# Redesigning a nanobody against a nodulation protein

The target is a nodulation protein from the Rhizobium/Agrobacterium group, possibly a single domain of it. The site is a helical surface that mixes acidic side chains with alanines and aromatic rings.

Target sequence: MSIVGRLISRFPHRELPIRRLLAQSAEFRAVCADYEEALAAMRHWQATNCDAKAKEYGAFASELEAEIVRMLDLSTEPKP

Starting nanobody: QVQLVESGGGLVQPGGSLRLSCAASGFEFSDFPMSWVRQAPGEGFEWVSSIFRLGRVIDGDSAKGRFTTSRDDAKNTLYLQMSNLQPEDTGVYYCATLNYSGDSFRVTSWGQGTQVTVSS

Predicted complex (target, then binder):
Amino acid sequence: MSIVGRLISRFPHRELPIRRLLAQSAEFRAVCADYEEALAAMRHWQATNCDAKAKEYGAFASELEAEIVRMLDLSTEPKP
Amino acid sequence: QVQLVESGGGLVQPGGSLRLSCAASGFEFSDFPMSWVRQAPGEGFEWVSSIFRLGRVIDGDSAKGRFTTSRDDAKNTLYLQMSNLQPEDTGVYYCATLNYSGDSFRVTSWGQGTQVTVSS
Repeated sequence: MSIVGRLISRFPHRELPIRRLLAQSAEFRAVCADYEEALAAMRHWQATNCDAKAKEYGAFASELEAEIVRMLDLSTEPKP
Repeated sequence: QVQLVESGGGLVQPGGSLRLSCAASGFEFSDFPMSWVRQAPGEGFEWVSSIFRLGRVIDGDSAKGRFTTSRDDAKNTLYLQMSNLQPEDTGVYYCATLNYSGDSFRVTSWGQGTQVTVSS
């Protein structure tokens, strides 16, 4: 699944700002790429029963998700 | 062509320090997480640390408390500052691009390595 598809699935009401930020922000692309890799790393370590490492990558993914939400919120400021 | 060139290895006494560098070229360095991996004589590879695009470092057990990993995207360079080195740290240290995709990971590029020898 692409990063775009995963983000839209996770935040279904945010498709336009997701697509806009992915096109326009190198920082947003980096956050999203690290998020995807942190989730993949977490799943890898869970599958190999290394719970401490899986927890560490899970915490990292949670931090990145919070940053993604913050960036989306800033980009969707309402206008009169 | 992707190139990773490690440097800074050498012979040190126990308790000593070294700073390793990895000069990267042939790709957009800032787009990739980077890792340090080492191999002691007659042993398999051991993951030392990874640093992600935005600078978060995830350390392996051998690095915690003694080694510091950093990156300078403007210089396309990965660093490993090692302190309190012990004979068990002897080995060849490699710079690598290591990616997780789906629920697996792979190494996409390796450097040639730099030798670190800790001996009295």

Structures and binding outcomes here are all computed, not measured, and reflect how a prediction model judges each interface. Substitutions are always in the binder, each round starts from the best design so far, and numbering is sequential along each chain, not an antibody scheme.

## Round 1: P33I+N99S

Binder Pro33, in CDR1, rests against target Glu37, which CDR3's Asn99 only grazes. Is the P33I+N99S variant predicted to be a stronger binder?

Result: Yes, stronger, and both substitutions carry forward. Their own contacts stay the same, while binder Trp47 and Phe52 reach target Trp45 and Glu37, respectively. Neither substitution can be credited alone.

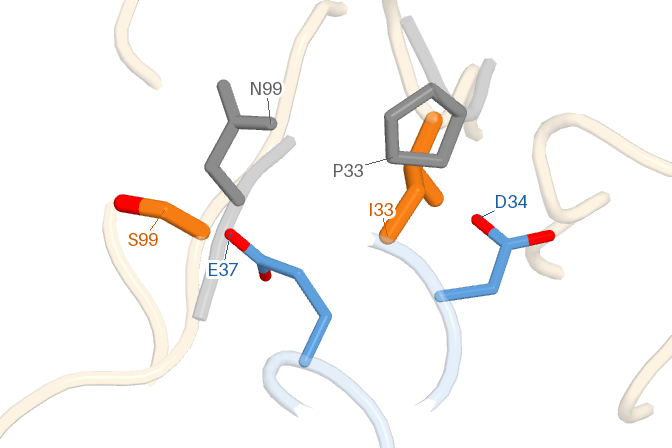
P33I+N99S near target Asp34 and Glu37, with old side chains gray, new ones orange and target residues blue. Dashes in these pictures mark polar contacts in a single prediction; the text follows the consensus of the predictions, so the two can differ.

## Round 2: L54I

In CDR2, Leu54 touches target Ala30 and Val31, and its backbone hydrogen-bonds to Asp34. Might L54I weaken predicted binding?

Result: Not weaker; stronger, in fact, so it stays. Ile54 keeps the backbone bond and contacts target Val31 and Phe60, suggesting that its branching suits this hydrophobic patch.

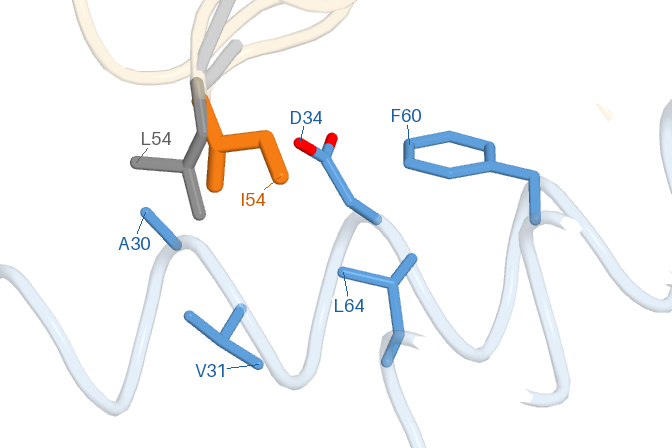
L54I among target Ala30, Val31, Asp34, Phe60 and Leu64.

## Round 3: I58L

CDR2's Ile58 lies against target Glu56 and Tyr57. Does I58L make a weaker binder in the model?

Result: Yes, weaker, so Ile58 remains. Leucine touches the same residues, leaving the loss unexplained by contacts.

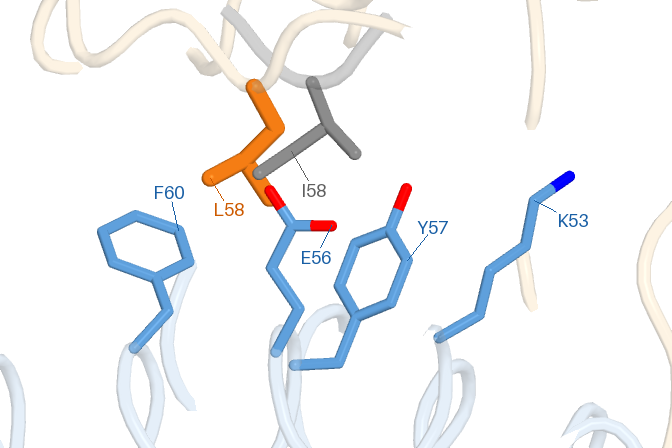
I58L beside target Lys53, Glu56, Tyr57 and Phe60.

## Round 4: S104Q

CDR3's Ser104 just brushes target His44. Is S104Q worth pursuing for binding?

Result: Not for binding; the prediction is unchanged, and Ser104 stays. Glutamine finds no lasting contact, so this position probably contributes little.

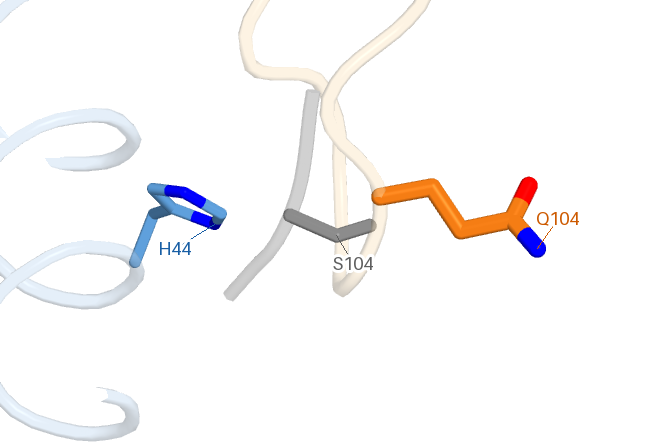
S104Q near target His44.

## Round 5: D59W

CDR2's Asp59 hydrogen-bonds through its backbone to target Lys53. Is the D59W variant expected to bind more strongly?

Result: No, about as well, and it is set aside. The backbone bond survives, plausibly because it needs no particular side chain. A salt bridge from binder Asp103 to target Arg43 disappears without evident cost.

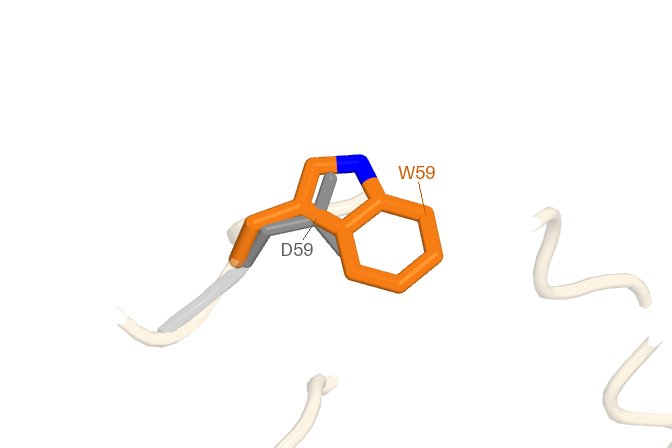
D59W, with no target residue close enough to draw.

## Round 6: F105K

CDR3's Phe105 leans on target His44. Could F105K weaken the modelled binding?

Result: Not weaker, just equivalent, so Phe105 remains. Lysine still reaches target His44, suggesting that a ring is optional here.

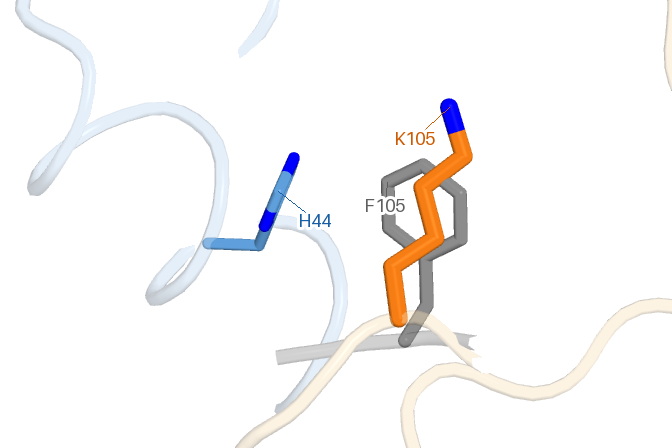
F105K beside target His44.

## Round 7: F52I

CDR2's Phe52 nestles among target Asp34, Glu37, Tyr57 and Phe60. Does F52I weaken predicted binding?

Result: Yes, greatly, and it is dropped. The model can no longer place the binder reliably. Isoleucine is hydrophobic too, but probably cannot fill the space that the broad ring occupies.

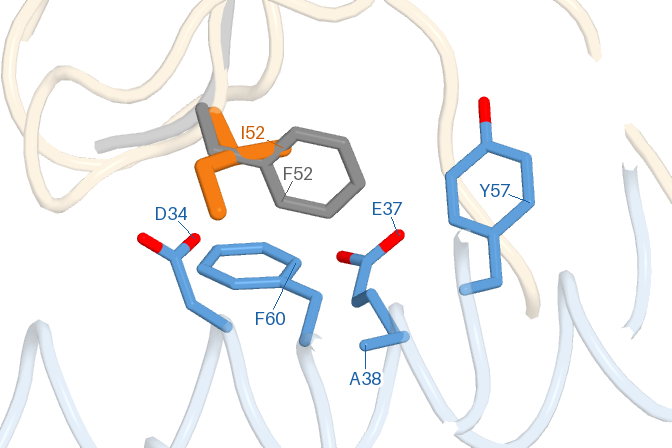
F52I laid onto the earlier pose, among target Asp34, Glu37, Tyr57 and Phe60.

## Round 8: R53S+S104K

CDR2's Arg53 forms salt bridges with target Asp34 and Glu37 and touches Ala30 and Ala33. Binder Ser104 skims target His44. Is R53S+S104K worth pursuing?

Result: No, it is predicted to bind far worse. Ser53 hydrogen-bonds to target Asp34 but loses the bridges and alanine contacts, while Lys104 has no stable partner. Removing a positive charge from this acidic patch is the likely cause, though the pairing prevents certainty.

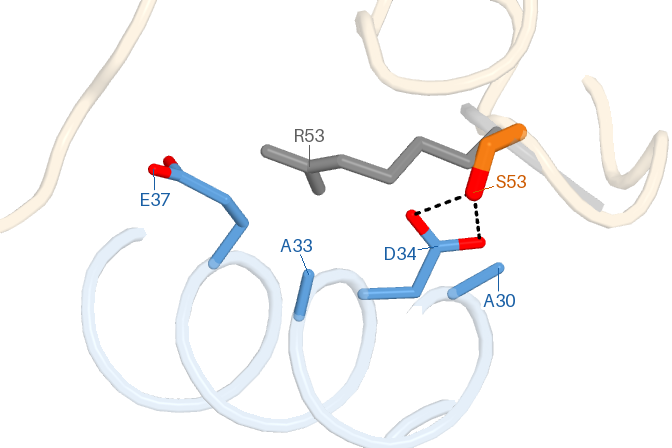
R53S near target Ala30, Ala33, Asp34 and Glu37.

## Round 9: I33M+R53H

Binder Ile33 contacts target Glu37, while binder Arg53 bridges that residue and Asp34. Is I33M+R53H a stronger binder in the model?

Result: No, a far weaker one, and both are discarded. Met33 hardly reaches target Glu37, and His53 keeps a backbone bond to target Asp34 but forms no salt bridges. Shorter and mostly neutral, histidine probably replaces arginine poorly, although methionine may share the blame.

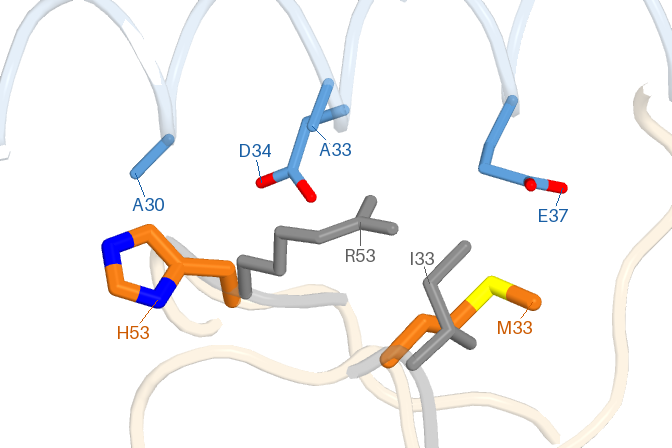
I33M+R53H near target Ala30, Ala33, Asp34 and Glu37.

## Round 10: F52V

Binder Phe52 spans from target Asp34 and Glu37 to Tyr57 and Phe60. Might F52V reduce predicted binding?

Result: Yes, sharply, so Phe52 stays. As with isoleucine, no dependable binding arrangement emerges, which suggests that small branched side chains leave a gap.

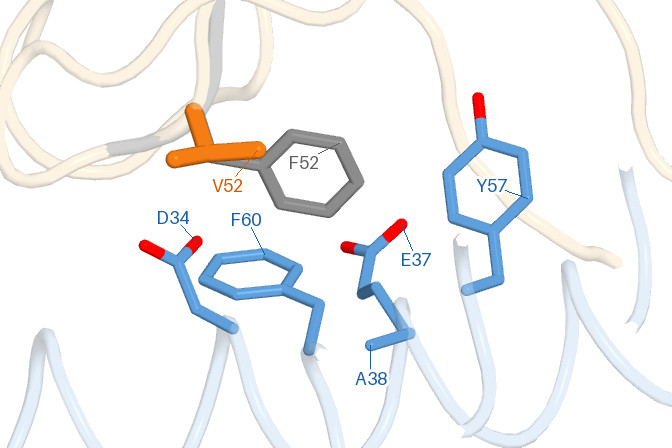
F52V laid onto the earlier pose, among target Asp34, Glu37, Tyr57 and Phe60.

## Round 11: R56I+Y100L

CDR2's Arg56 lies along target Phe60 and forms a salt bridge with Glu63. CDR3's Tyr100 contacts target Glu37, Ala40 and Ala41. Does R56I+Y100L make a weaker predicted binder?

Result: Yes, far weaker, and neither is kept. Ile56 touches target Phe60 and Leu64 without the bridge, and Leu100 meets target Glu37, Ala41 and Tyr57. Binder Phe52 loses target Glu37 and Tyr57, hinting at a shifted interface that either substitution could cause.

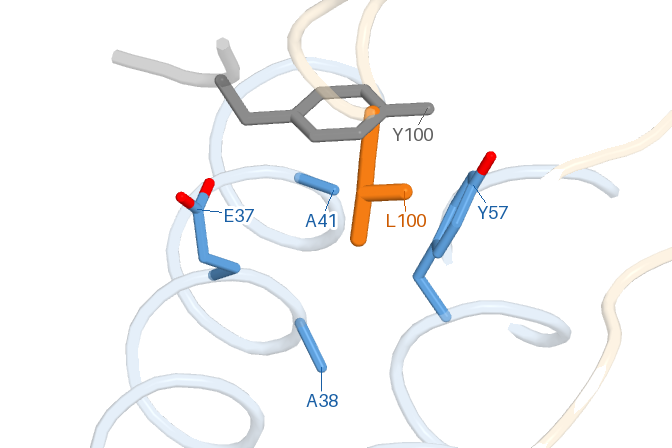
Y100L near target Glu37, Ala38, Ala41 and Tyr57, with the old binder laid onto the new pose.

## Round 12: R56I

Now only binder Arg56, the partner of target Phe60 and Glu63, changes. Is R56I alone worth pursuing?

Result: No, its computed binding is far worse, even with Tyr100 intact. Ile56 still touches target Phe60 but cannot pair with Glu63, and binder Ile54 loses its Phe60 contact. The missing charge pair is a likely cause.

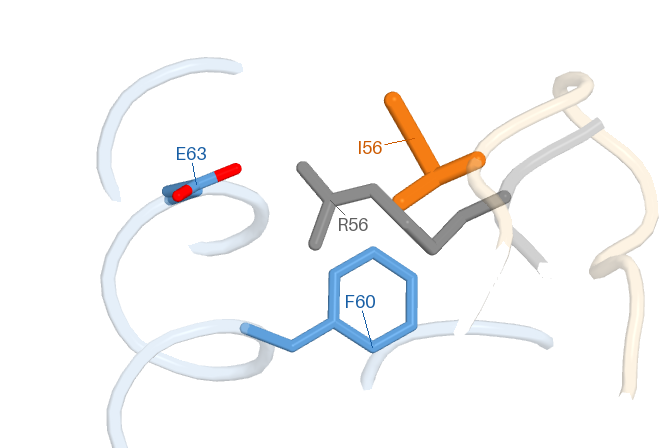
R56I beside target Phe60 and Glu63.

## Round 13: D103S+F105A

In CDR3, Asp103 forms a salt bridge with target Arg43, and Phe105 touches target His44. Is D103S+F105A predicted to bind more strongly?

Result: No, about as well, and it is not adopted. Neither new residue holds a steady contact, so these interactions seem dispensable, though a new hydrogen bond from binder Ser99 to target Glu37 may compensate.

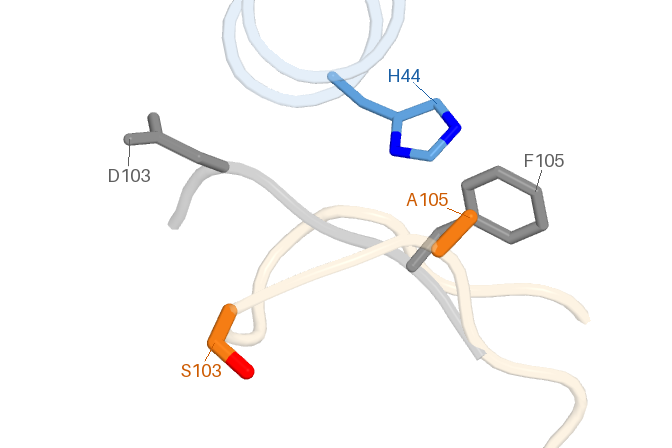
D103S+F105A near target His44, with the old binder laid onto the new pose.

## Round 14: I58W

Binder Ile58 sits against target Glu56 and Tyr57. Could I58W make the modelled binder weaker?

Result: Yes, much weaker, so Ile58 stays. The binder's placement becomes uncertain, perhaps because tryptophan is too bulky for this spot.

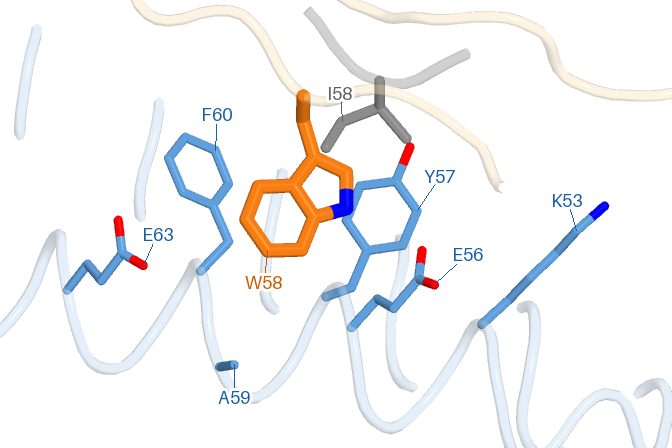
I58W near target Lys53, Glu56, Tyr57 and Phe60.

## Round 15: F52W

Binder Phe52 contacts target Asp34, Glu37, Tyr57 and Phe60. Does F52W make a weaker predicted binder?

Result: No, a stronger one, and it becomes the best design so far. Trp52 keeps those contacts and adds target Ala38, while binder Tyr100 settles against target Trp45. The larger ring probably fills the space better, even though binder Trp47 and Asp59 let go of target Lys53.

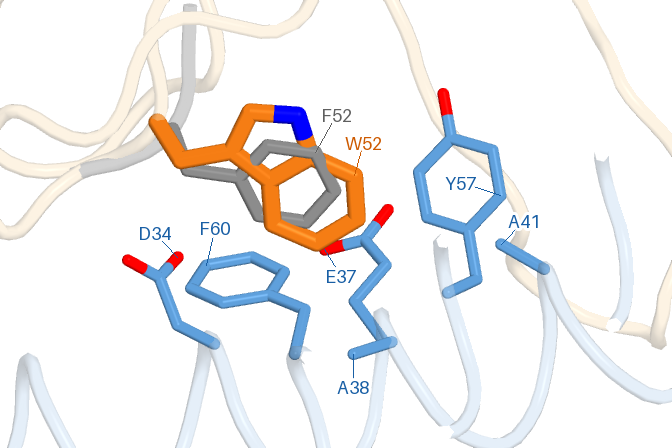
F52W among target Asp34, Glu37, Ala38, Tyr57 and Phe60.

## Round 16: W52K

Binder Trp52 now covers target Asp34, Glu37, Ala38, Tyr57 and Phe60. Is W52K worth pursuing?

Result: No, predicted binding is far worse, and the model finds no trustworthy placement. Despite the nearby acids, a flexible positive side chain apparently cannot replace an aromatic surface.

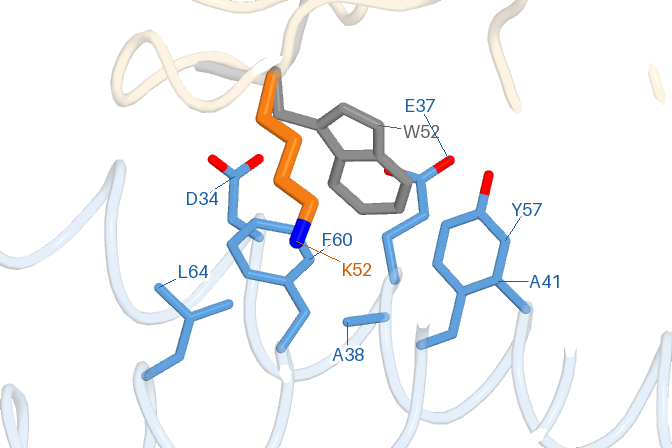
W52K laid onto the earlier pose, among target Asp34, Glu37, Ala38, Tyr57 and Phe60.

## Round 17: I58M+D103N

Binder Ile58 now touches target Tyr57. Binder Asp103 contacts target Ala40, pairs with Arg43 and has a backbone hydrogen bond with His44. Is I58M+D103N expected to bind more strongly?

Result: No, about as well, so neither carries forward. Met58 adds target Glu56 and Phe60, while Asn103 keeps target Arg43 and His44 but loses the salt bridge. Both may be neutral, or their effects may cancel.

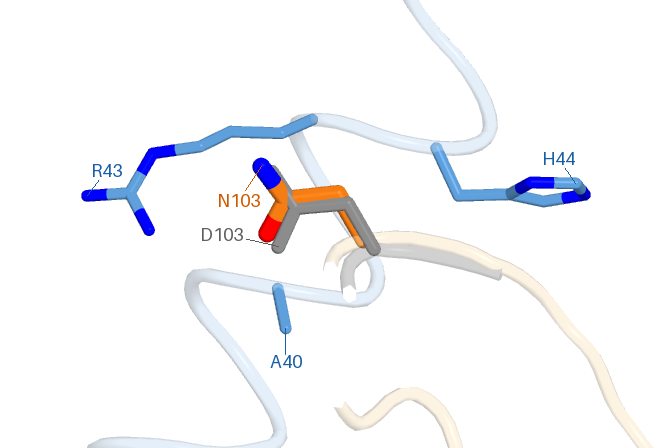
D103N beside target Ala40, Arg43 and His44.

## Round 18: D103L

Binder Asp103 engages target Ala40, Arg43 and His44. Might D103L weaken computed binding?

Result: Yes, weaker, so Asp103 remains. Leucine makes no lasting contact, binder Phe105 leaves target His44, and binder Arg53 loses its bridge to target Glu37. Since serine and asparagine are tolerated in paired substitutions, polarity may matter more here than charge.

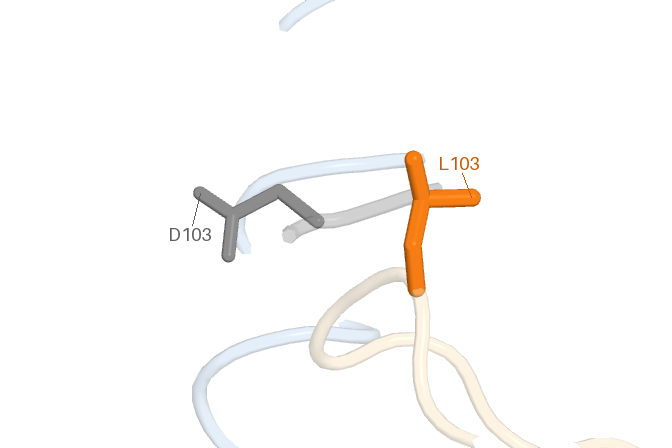
D103L, with the old binder laid onto the new pose and no target residue close enough to draw.

## Round 19: I54T+F105A

Binder Ile54 now touches target Ala30, Val31, Phe60 and Leu64, and binder Phe105 meets target His44. Does I54T+F105A weaken predicted binding?

Result: No, it is essentially unchanged, and the pair is not kept. Thr54 loses target Phe60 and Leu64 but adds a hydrogen bond to Asp34, possibly an even trade. Ala105 still reaches target His44.

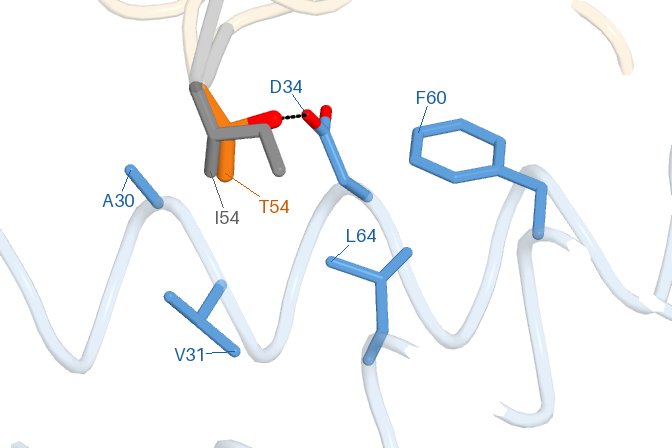
I54T among target Ala30, Val31, Asp34, Phe60 and Leu64.

## The final design: P33I+F52W+L54I+N99S

The overall best comes from round 15. Its interface is confidently modelled, and it is predicted to bind far better than the starting nanobody.

Final sequence: QVQLVESGGGLVQPGGSLRLSCAASGFEFSDFIMSWVRQAPGEGFEWVSSIWRIGRVIDGDSAKGRFTTSRDDAKNTLYLQMSNLQPEDTGVYYCATLSYSGDSFRVTSWGQGTQVTVSS

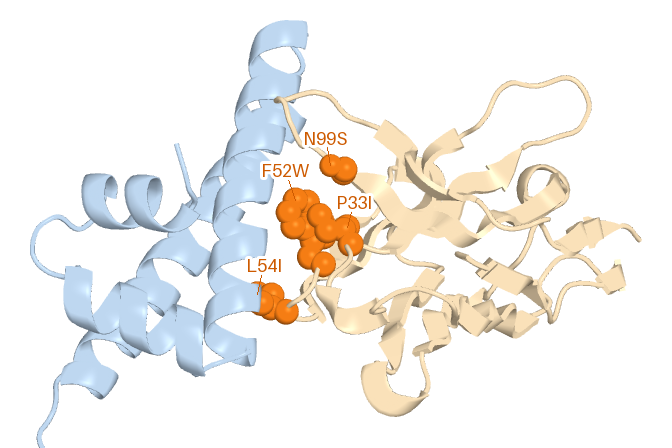
The final complex, with the target pale blue, the binder pale orange and the substituted side chains as orange spheres.

## What this target wants

The predictions favor an interface anchored by CDR2. Binder position 52 needs an aromatic ring against target Tyr57 and Phe60, with tryptophan the best tried. Arginine is favored at 56, facing target Glu63, and probably at 53, facing target Asp34 and Glu37. Isoleucine beats leucine at both 54 and 58.

Elsewhere in the binder, Ile33 and Ser99 help when introduced together. Tyr100 hydrogen-bonds to target Trp45 and Tyr57 in the final model and seems worth keeping, though it is never changed alone. Positions 59, 104 and 105 appear more forgiving.

The predictions argue against small branched residues or lysine at 52, giving up either arginine, tryptophan at 58, and leucine in place of a polar residue at 103.